User: The target is a DUF2249 domain-containing protein from an Opitutaceae bacterium.

Target sequence: MPDTTTLPEELFDARQLPCEIKRPAVIARCCQLPLGRSFIFLNGHDPVPLRRHLDQTFPGCFRWEPLACEEADSIRLRVTKTAEPVGGFGEAASFSCS

Starting nanobody, numbered sequentially along the chain: QVQLVESGGGLVQAGGTLKLSCAASGSTSGILLMAWYRQAPGKQRELVASILPVGLTEYADSVKGRFTISKDNAENTLYLRMNSLKPEDTAVYYCKAYVLRRGRVYSYWGQGTQVTVSS

Predicted complex (target, then binder):
């Protein structure tokens, strides 16, 4: 299970990203992960639509775990790649702010 | 630091085609994604298209089916092929790169290239 997570997890601070680019930026970061590795997603809110989109686009490939966050206006989520994405990419999507 | 230089803009008749280029140089490692934005006179800069290193693309609804974003990773050059151009596509087109560095996301803009579509 987490034996591939012994390396330091890198932070991805998404709070300054414009909302229209946030989805593709997070997808890019997730796809760059080696299998079994994680990063820490720092955001101003729980990105429920983004998490749902990733689960629909990459079924079974990523796990999202809430973490404690000392910053009152922020959340932290651990994102782990649990399987390599397969199939076709390129589905066009409208961006939405959350 | 990443430097972005756009080219390929110009004047074209409605229905025409242009291909924009954006050459990236400098510290290009860590680029998460690249995108094209545009800004029409009196309007806010808007996202037109983005491309991920894995080849996933996204487009604004107004340009779907007409514009194609692509990237030559060997040349670090981003492209935007614009077909079936309309007068409402008239804008300054900007290349943007988003770079993850030590947990923070930085962004870099090019200087822009003018596209003018005459009716």
């Amino acid at each position: 299970m987490p034996d591939t997570t012994t390396l330091p997890e890198e932070l991805f601070d998404a709070r300054q990203l414009p909302c229209e680019i946030k989805r593709p930026a997070v997808i890019a970061r997730c796809c760059q992960l080696p299998l079994g590795r994680s990063f820490i997603f720092l955001n101003g809110h729980d990105p429920v639509p983004l998490r749902r989109h990733l689960d629909q686009t990459f079924p079974g490939c990523f796990r999202w775990e809430p973490l404690a966050c000392e910053e009152a206006d922020s959340i932290r989520l651990r994102v782990t790649k649990t399987a390599e994405p397969v199939g076709g990419f390129g589905e066009a999507a409208s961006f939405s702010c959350s | 630091q990443v430097q972005l230089v756009e080219s390929g803009g110009g004047l074209v008749q409605a229905g025409g085609t242009l291909k924009l280029s954006c050459a990236a140089s400098g510290s290009t490692s860590g680029i998460l994604l690249m995108a094209w934005y545009r800004q029409a006179p009196g309007k806010q800069r808007e996202l037109v298209a983005s491309i991920l290193p894995v080849g996933l693309t996204e487009y604004a609804d107004s340009v779907k089916g007409r514009f194609t974003i692509s990237k030559d990773n060997a040349e670090n050059t981003l492209y935007l092929r614009m077909n079936s151009l309309k007068p409402e596509d008239t804008a300054v087109y900007y290349c943007k790169a988003y770079v993850l560095r030590r947990g923070r996301v930085y962004s870099y803009w090019g200087q822009g290239t003018q596209v003018t579509v005459s009716s």

Reply: All structures here are computed models, and every binding outcome is a prediction drawn from them rather than a measurement.

User: What does Leu52Lys + Leu100Phe do to the nanobody? Its CDR2 Leu52 rests on target Pro24, Ile27 and Ala28, and its CDR3 Leu100 on target Phe12 and Arg29.

Reply: Predicted binding is about unchanged, so the starting design remains the incumbent. The nanobody docks differently: Lys52 only grazes the target, while Phe100 adds target Ala28, Gln32 and Phe95. Loss and gain may cancel.

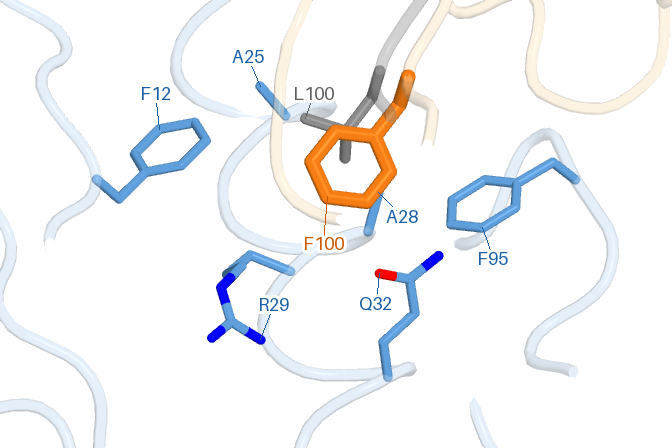
Leu100Phe near target Phe12, Arg29 and Phe95, with the old binder overlaid on the new pose (old side chain gray, new orange, target blue). The close-ups each come from a single predicted structure, whose polar contacts are dashed; only those that persist from model to model count as bonds in the text.

User: What about Leu52Pro + Tyr59Phe? Tyr59, also in CDR2, just brushes target Ala93.

Reply: This mutant is predicted to strengthen binding and becomes the incumbent. Pro52 keeps only target Ala28, and Phe59 skims target Ala92 through Phe95. These contacts hardly explain the gain, though proline may stiffen the loop.

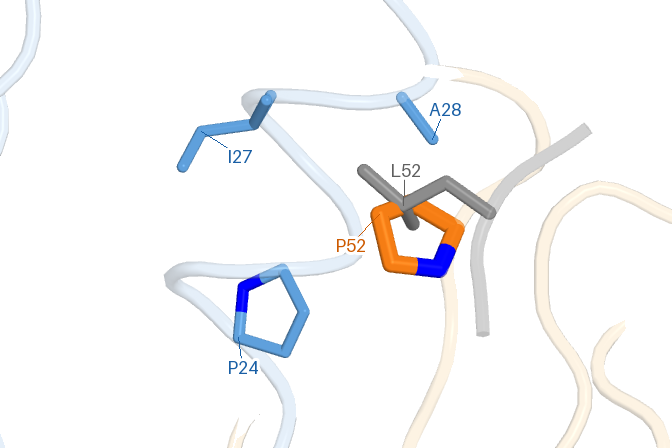
Leu52Pro beside target Pro24, Ile27 and Ala28.

User: And Ser50Ile? This CDR2 serine makes only light contact with target Ile21, Pro24 and Phe95.

Reply: The change is predicted to strengthen binding, and it is kept. Ile50 sits against all three, probably filling a hydrophobic gap that serine leaves open. Binder Glu58 also gains a salt bridge to target Arg23, although binder Tyr98 loses target Leu17.

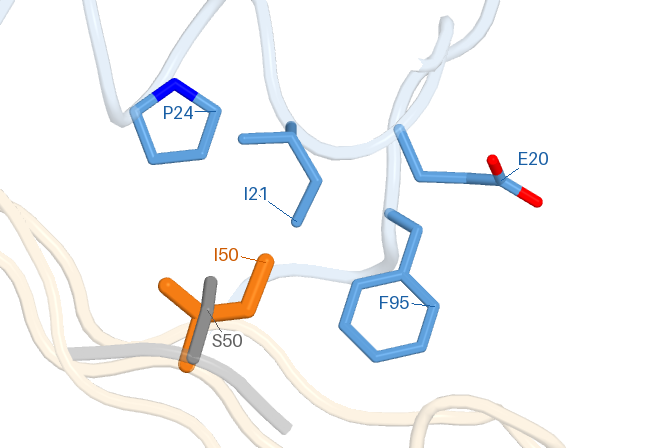
Ser50Ile among target Ile21, Pro24 and Phe95.

User: How does Leu56His + Glu58Asp fare in CDR2? Leu56 lies on target Phe89 and Gly90, while Glu58 pairs with target Arg23 and touches Pro24, Ala93 and Phe95.

Reply: It is predicted to weaken binding, so the incumbent stays. His56 hydrogen-bonds to the target's Phe89 backbone, but Asp58 keeps only Phe95, and binder Thr57 and Phe59 lose backbone bonds to target Ala93. Aspartate may be too short to reach the arginine.

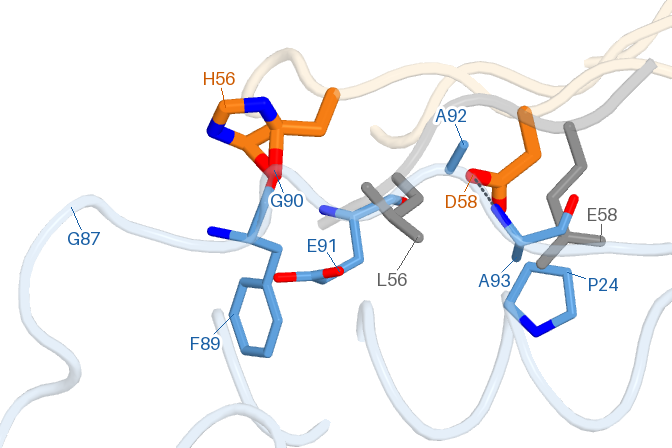
Leu56His + Glu58Asp near target Pro24, Phe89, Gly90 and Ala93.

User: What about Leu100Phe alone? Leu100 now touches just target Phe12.

Reply: Weaker binding is predicted, and leucine stays. The ring adds target Glu10 and Arg29, so lost contact is not the explanation. It may simply fit less comfortably in this pose.

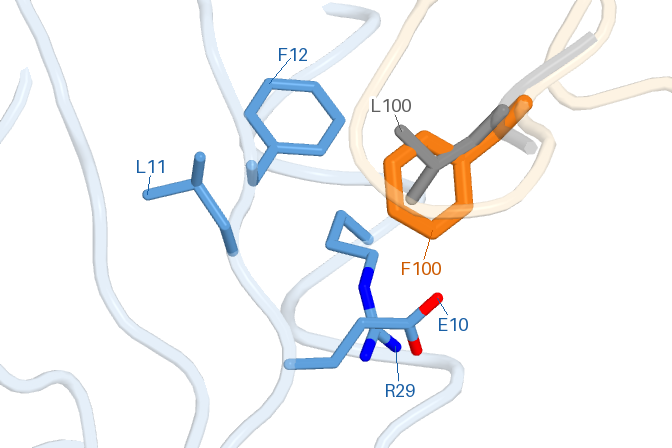
Leu100Phe beside target Glu10, Phe12 and Arg29.

User: And Pro53Trp + Gly103Tyr? CDR2 Pro53 sits on target Ala28, and CDR3 Gly103 shares a backbone hydrogen bond with target Asp13.

Reply: The pair is predicted to weaken binding greatly and is dropped. Tyr103 keeps the bond and adds target Leu11, but Trp53 scarcely reaches the target, and binder Leu32 loses target Ala25. The bulky rings may disturb how the loops sit.

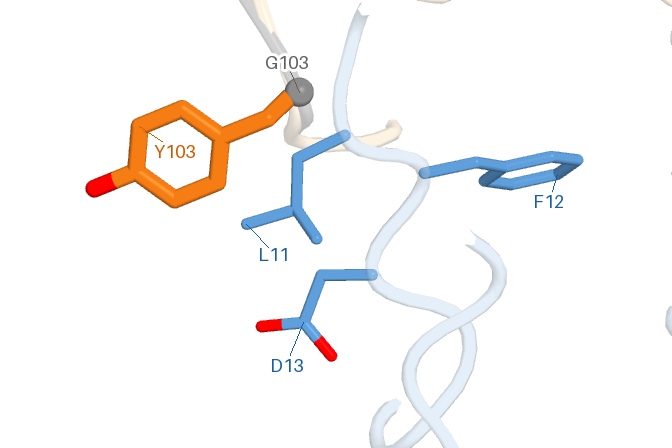
Gly103Tyr by target Leu11, Phe12 and Asp13.

User: What does Glu58Gly do, given that glutamate's salt bridge to target Arg23?

Reply: It is predicted to weaken binding, so glutamate remains. The bridge disappears, as does binder Phe59's backbone bond to target Ala93. Glutamate probably supplies both a charge partner and support for the neighboring backbone pairing.

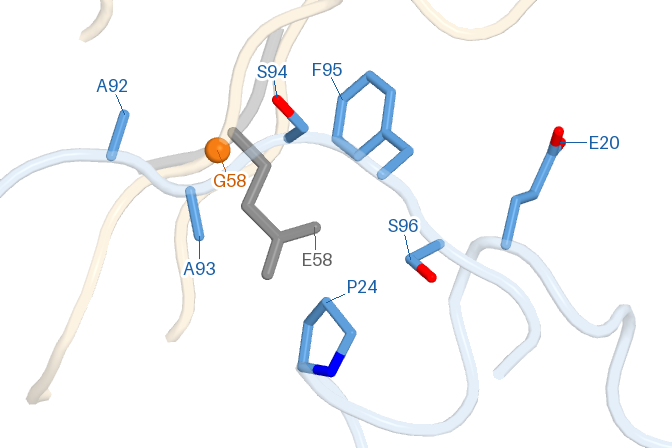
Glu58Gly near target Pro24, Ala93 and Phe95.

User: What about Pro53Phe + Val54Asp + Tyr98Glu? Pro53 touches target Ala28, CDR2 Val54 target Cys31, and CDR3 Tyr98 target Ile21.

Reply: Predicted binding weakens sharply, and the incumbent stands. No reliable docking emerges, so the new contacts are unknown. Placing two carboxylates against nonpolar surface could be costly, though the changes cannot be separated.

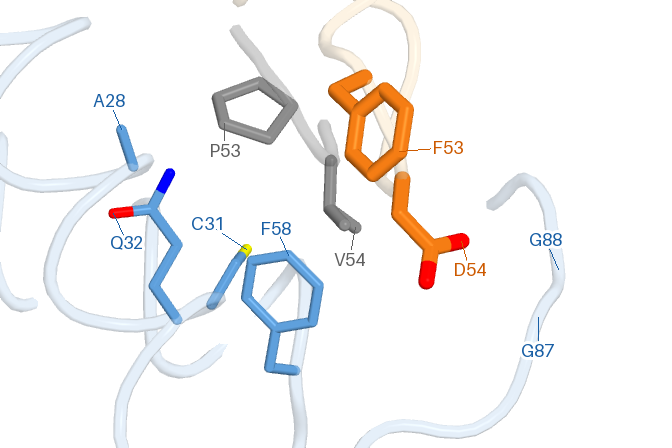
Pro53Phe + Val54Asp near target Ala28, Cys31 and Gln32.

User: And Leu32Ile? This CDR1 leucine nestles among target Phe12, Ala25, Ala28 and Arg29.

Reply: The swap is predicted to weaken binding and is not kept. Ile32 retains only target Phe12. The two side chains are equally large, so shape seems to matter: branching next to the backbone may prevent contact with the target helix.

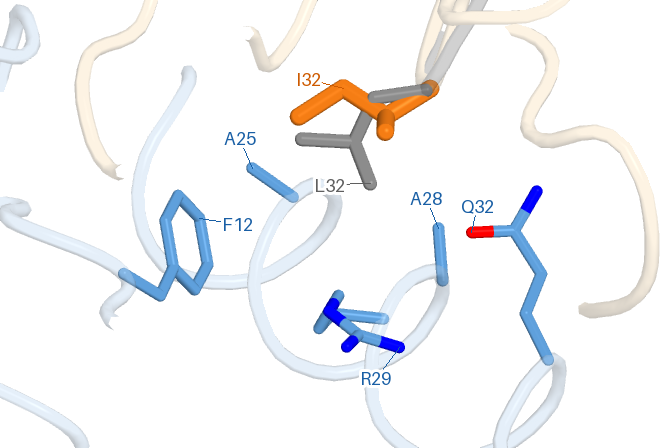
Leu32Ile beside target Phe12, Ala25, Ala28 and Arg29.

User: How about Leu33Asn next door, where leucine covers target Pro24 and Ala25?

Reply: This is predicted to weaken binding severely, so Leu33 stays. The model cannot place the nanobody with confidence. An amide here would probably shed water without finding hydrogen-bond partners on that nonpolar patch.

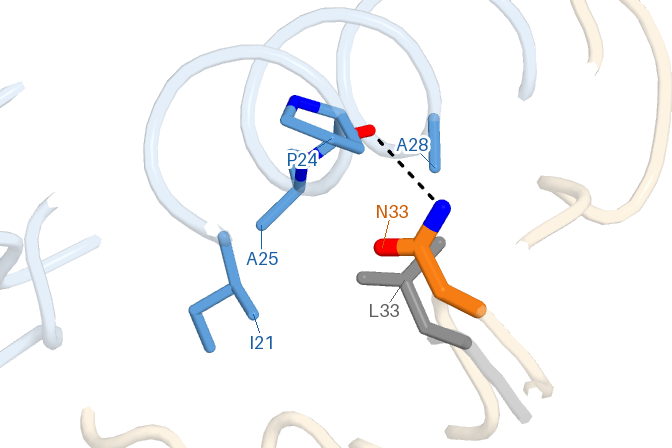
Leu33Asn near target Pro24, Ala25 and Ala28.

User: What of Ile31Thr + Leu33Ile + Glu58Val? CDR1 Ile31 grazes target Gln32, Leu33 covers target Pro24 and Ala25, and Glu58 pairs with target Arg23.

Reply: Together they are predicted to weaken binding, leaving the incumbent in place. Thr31 and Ile33 preserve the old contacts, but Val58 keeps only target Phe95, and binder Leu32 loses target Ala25 and Ala28. The missing salt bridge and looser CDR1 packing may both contribute.

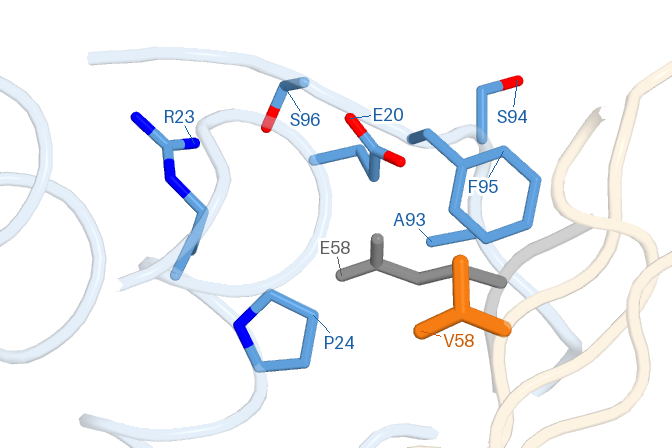
Glu58Val near target Arg23, Pro24 and Phe95.

User: And Pro53Asn + Gly103Gln, at the positions meeting target Ala28 and Asp13?

Reply: The prediction is weaker binding, so neither is adopted. Asn53 merely brushes target Gln32, and Gln103 touches target Leu11 but lacks the backbone bond to Asp13. Either lost contact could be responsible.

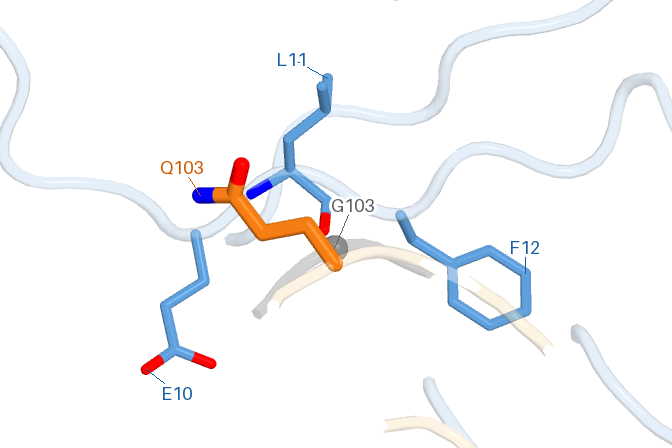
Gly103Gln by target Glu10, Leu11 and Phe12.

User: What about Leu32Val + Leu56Val + Tyr98Asp? Leu32 spans target Phe12 and the helix, Leu56 lies on target Phe89 and Gly90, and Tyr98 on target Ile21.

Reply: This mutant is predicted to weaken binding greatly and is discarded. Its position on the target is uncertain. Valine may share isoleucine's shape problem at 32, and aspartate is a poor chemical match for target Ile21.

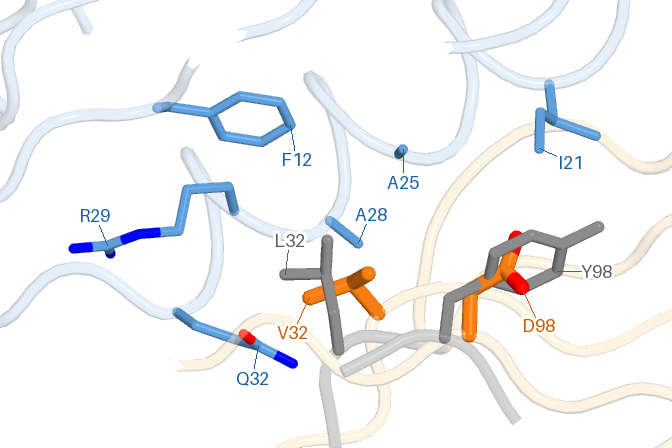
Leu32Val + Tyr98Asp near target Phe12, Ile21, Ala25 and Ala28.

User: And Leu32Asn + Leu100Glu? Both leucines touch target Phe12.

Reply: Much weaker binding is predicted, and both leucines stay. No dependable complex forms in the model, plausibly because the target's aromatic ring loses two hydrophobic partners at once.

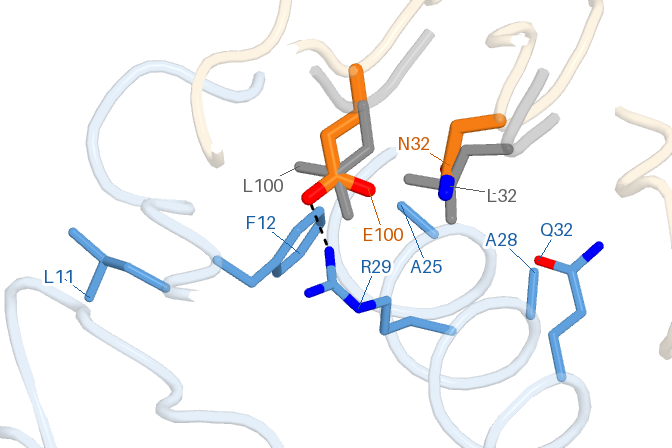
Leu32Asn + Leu100Glu around target Phe12, Ala28 and Arg29.

User: What does Leu56Arg + Tyr98Gly do? The old residues contact target Phe89 and Gly90, and target Ile21, respectively.

Reply: It is predicted to weaken binding drastically, so the incumbent holds. The docking is again unresolved. Glycine would leave target Ile21 less covered, but arginine's share of the loss is unknown.

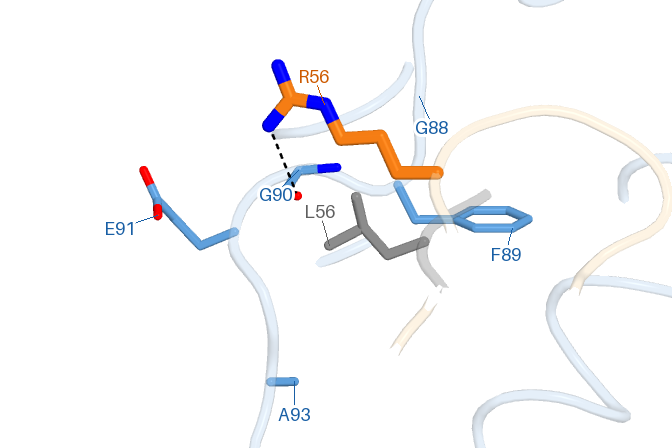
Leu56Arg beside target Phe89, Gly90 and Glu91.

User: How about Leu56Gln + Gly103Ala? Leu56 lies on target Phe89 and Gly90, and Gly103 bonds to target Asp13.

Reply: The pair is predicted to strengthen binding, making a new incumbent. Gln56 hydrogen-bonds to the target's Glu91 backbone and touches Ala93, while Ala103 keeps the Asp13 bond and adds target Leu11. Binder Leu33 and Pro52 gain helix contacts, though binder Glu58 loses target Ala93 and binder Ala60 loses target Phe95. An amide may suit the loop's exposed backbone, but neither change is tested alone.

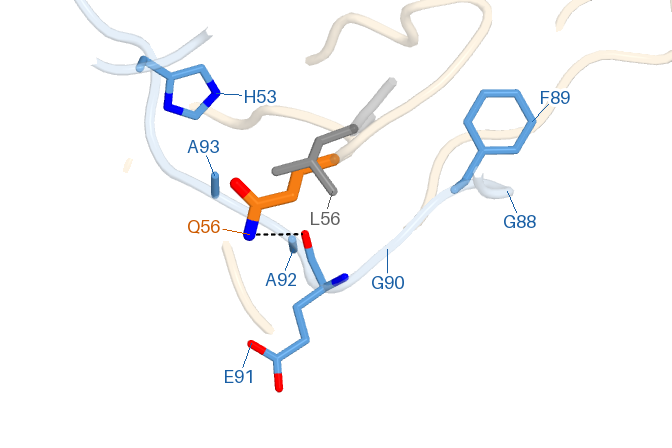
Leu56Gln among target Phe89, Gly90, Glu91 and Ala93.

User: And Val54Lys + Tyr98Phe + Ala103Gly? Val54 now touches target Phe58 and Pro85, Tyr98 target Leu17 and Ile21, and Ala103 target Leu11 and Asp13.

Reply: This mutant is predicted to strengthen binding and takes over as incumbent. Lys54 keeps valine's partners, adds target Cys31 and hydrogen-bonds to the target's Gly87 backbone. Phe98 preserves tyrosine's contacts, and Gly103 gives up Leu11 but retains the Asp13 bond. Binder Gly55 gains a backbone bond to target Gly88, and binder Ala60 regains target Phe95. Lysine's hydrocarbon stem and charged tip may suit this mixed surface, though the credit cannot be divided.

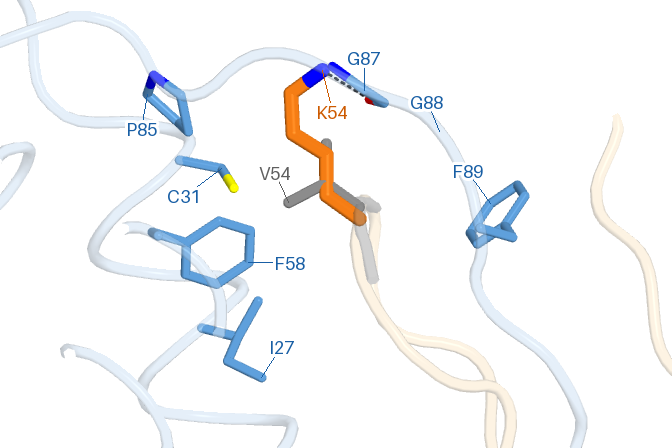
Val54Lys among target Cys31, Phe58, Pro85 and Gly87.

User: Which design is best overall?

Reply: That last mutant, which carries Ser50Ile + Leu52Pro + Val54Lys + Leu56Gln + Tyr59Phe + Tyr98Phe. It is predicted to bind far more strongly than the start, with a confidently modeled interface.

Final sequence: QVQLVESGGGLVQAGGTLKLSCAASGSTSGILLMAWYRQAPGKQRELVAIIPPKGQTEFADSVKGRFTISKDNAENTLYLRMNSLKPEDTAVYYCKAFVLRRGRVYSYWGQGTQVTVSS

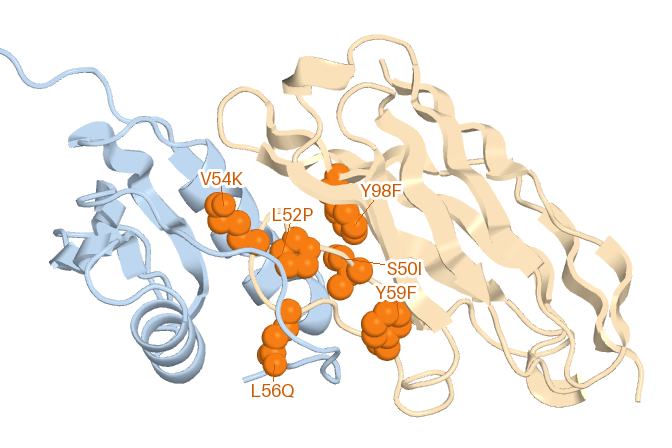
The final complex, with the target pale blue, the binder pale orange and side chains differing from the start as orange spheres.

User: What does this target want from a binder?

Reply: The predictions favor well-fitted hydrophobic side chains over the target's helix from Ile21 to Arg29 and nearby Phe12, Leu17 and Phe95. On the binder, that means leucine at 32, 33 and 100, isoleucine at 50 and an aromatic ring at 98, with Leu47 and Val105 in support. Prolines at 52 and 53 also lie against the helix.

Around that core, the predictions favor polar anchors. Binder Glu58 reaches target Arg23, and the backbones of binder Gly55, Thr57 and Phe59 pair with the target's loop from Gly88 to Phe95. Lysine at 54 and glutamine at 56 fit alongside, and glycine or alanine at 103 preserves the bond to target Asp13.

Single changes argue against isoleucine at 32, asparagine at 33, glycine at 58 and phenylalanine at 100. Combined changes argue, less certainly, against other short residues at 58, acids or glycine at 98, polar residues at 32 and 100, large side chains at 103 and replacing Pro53.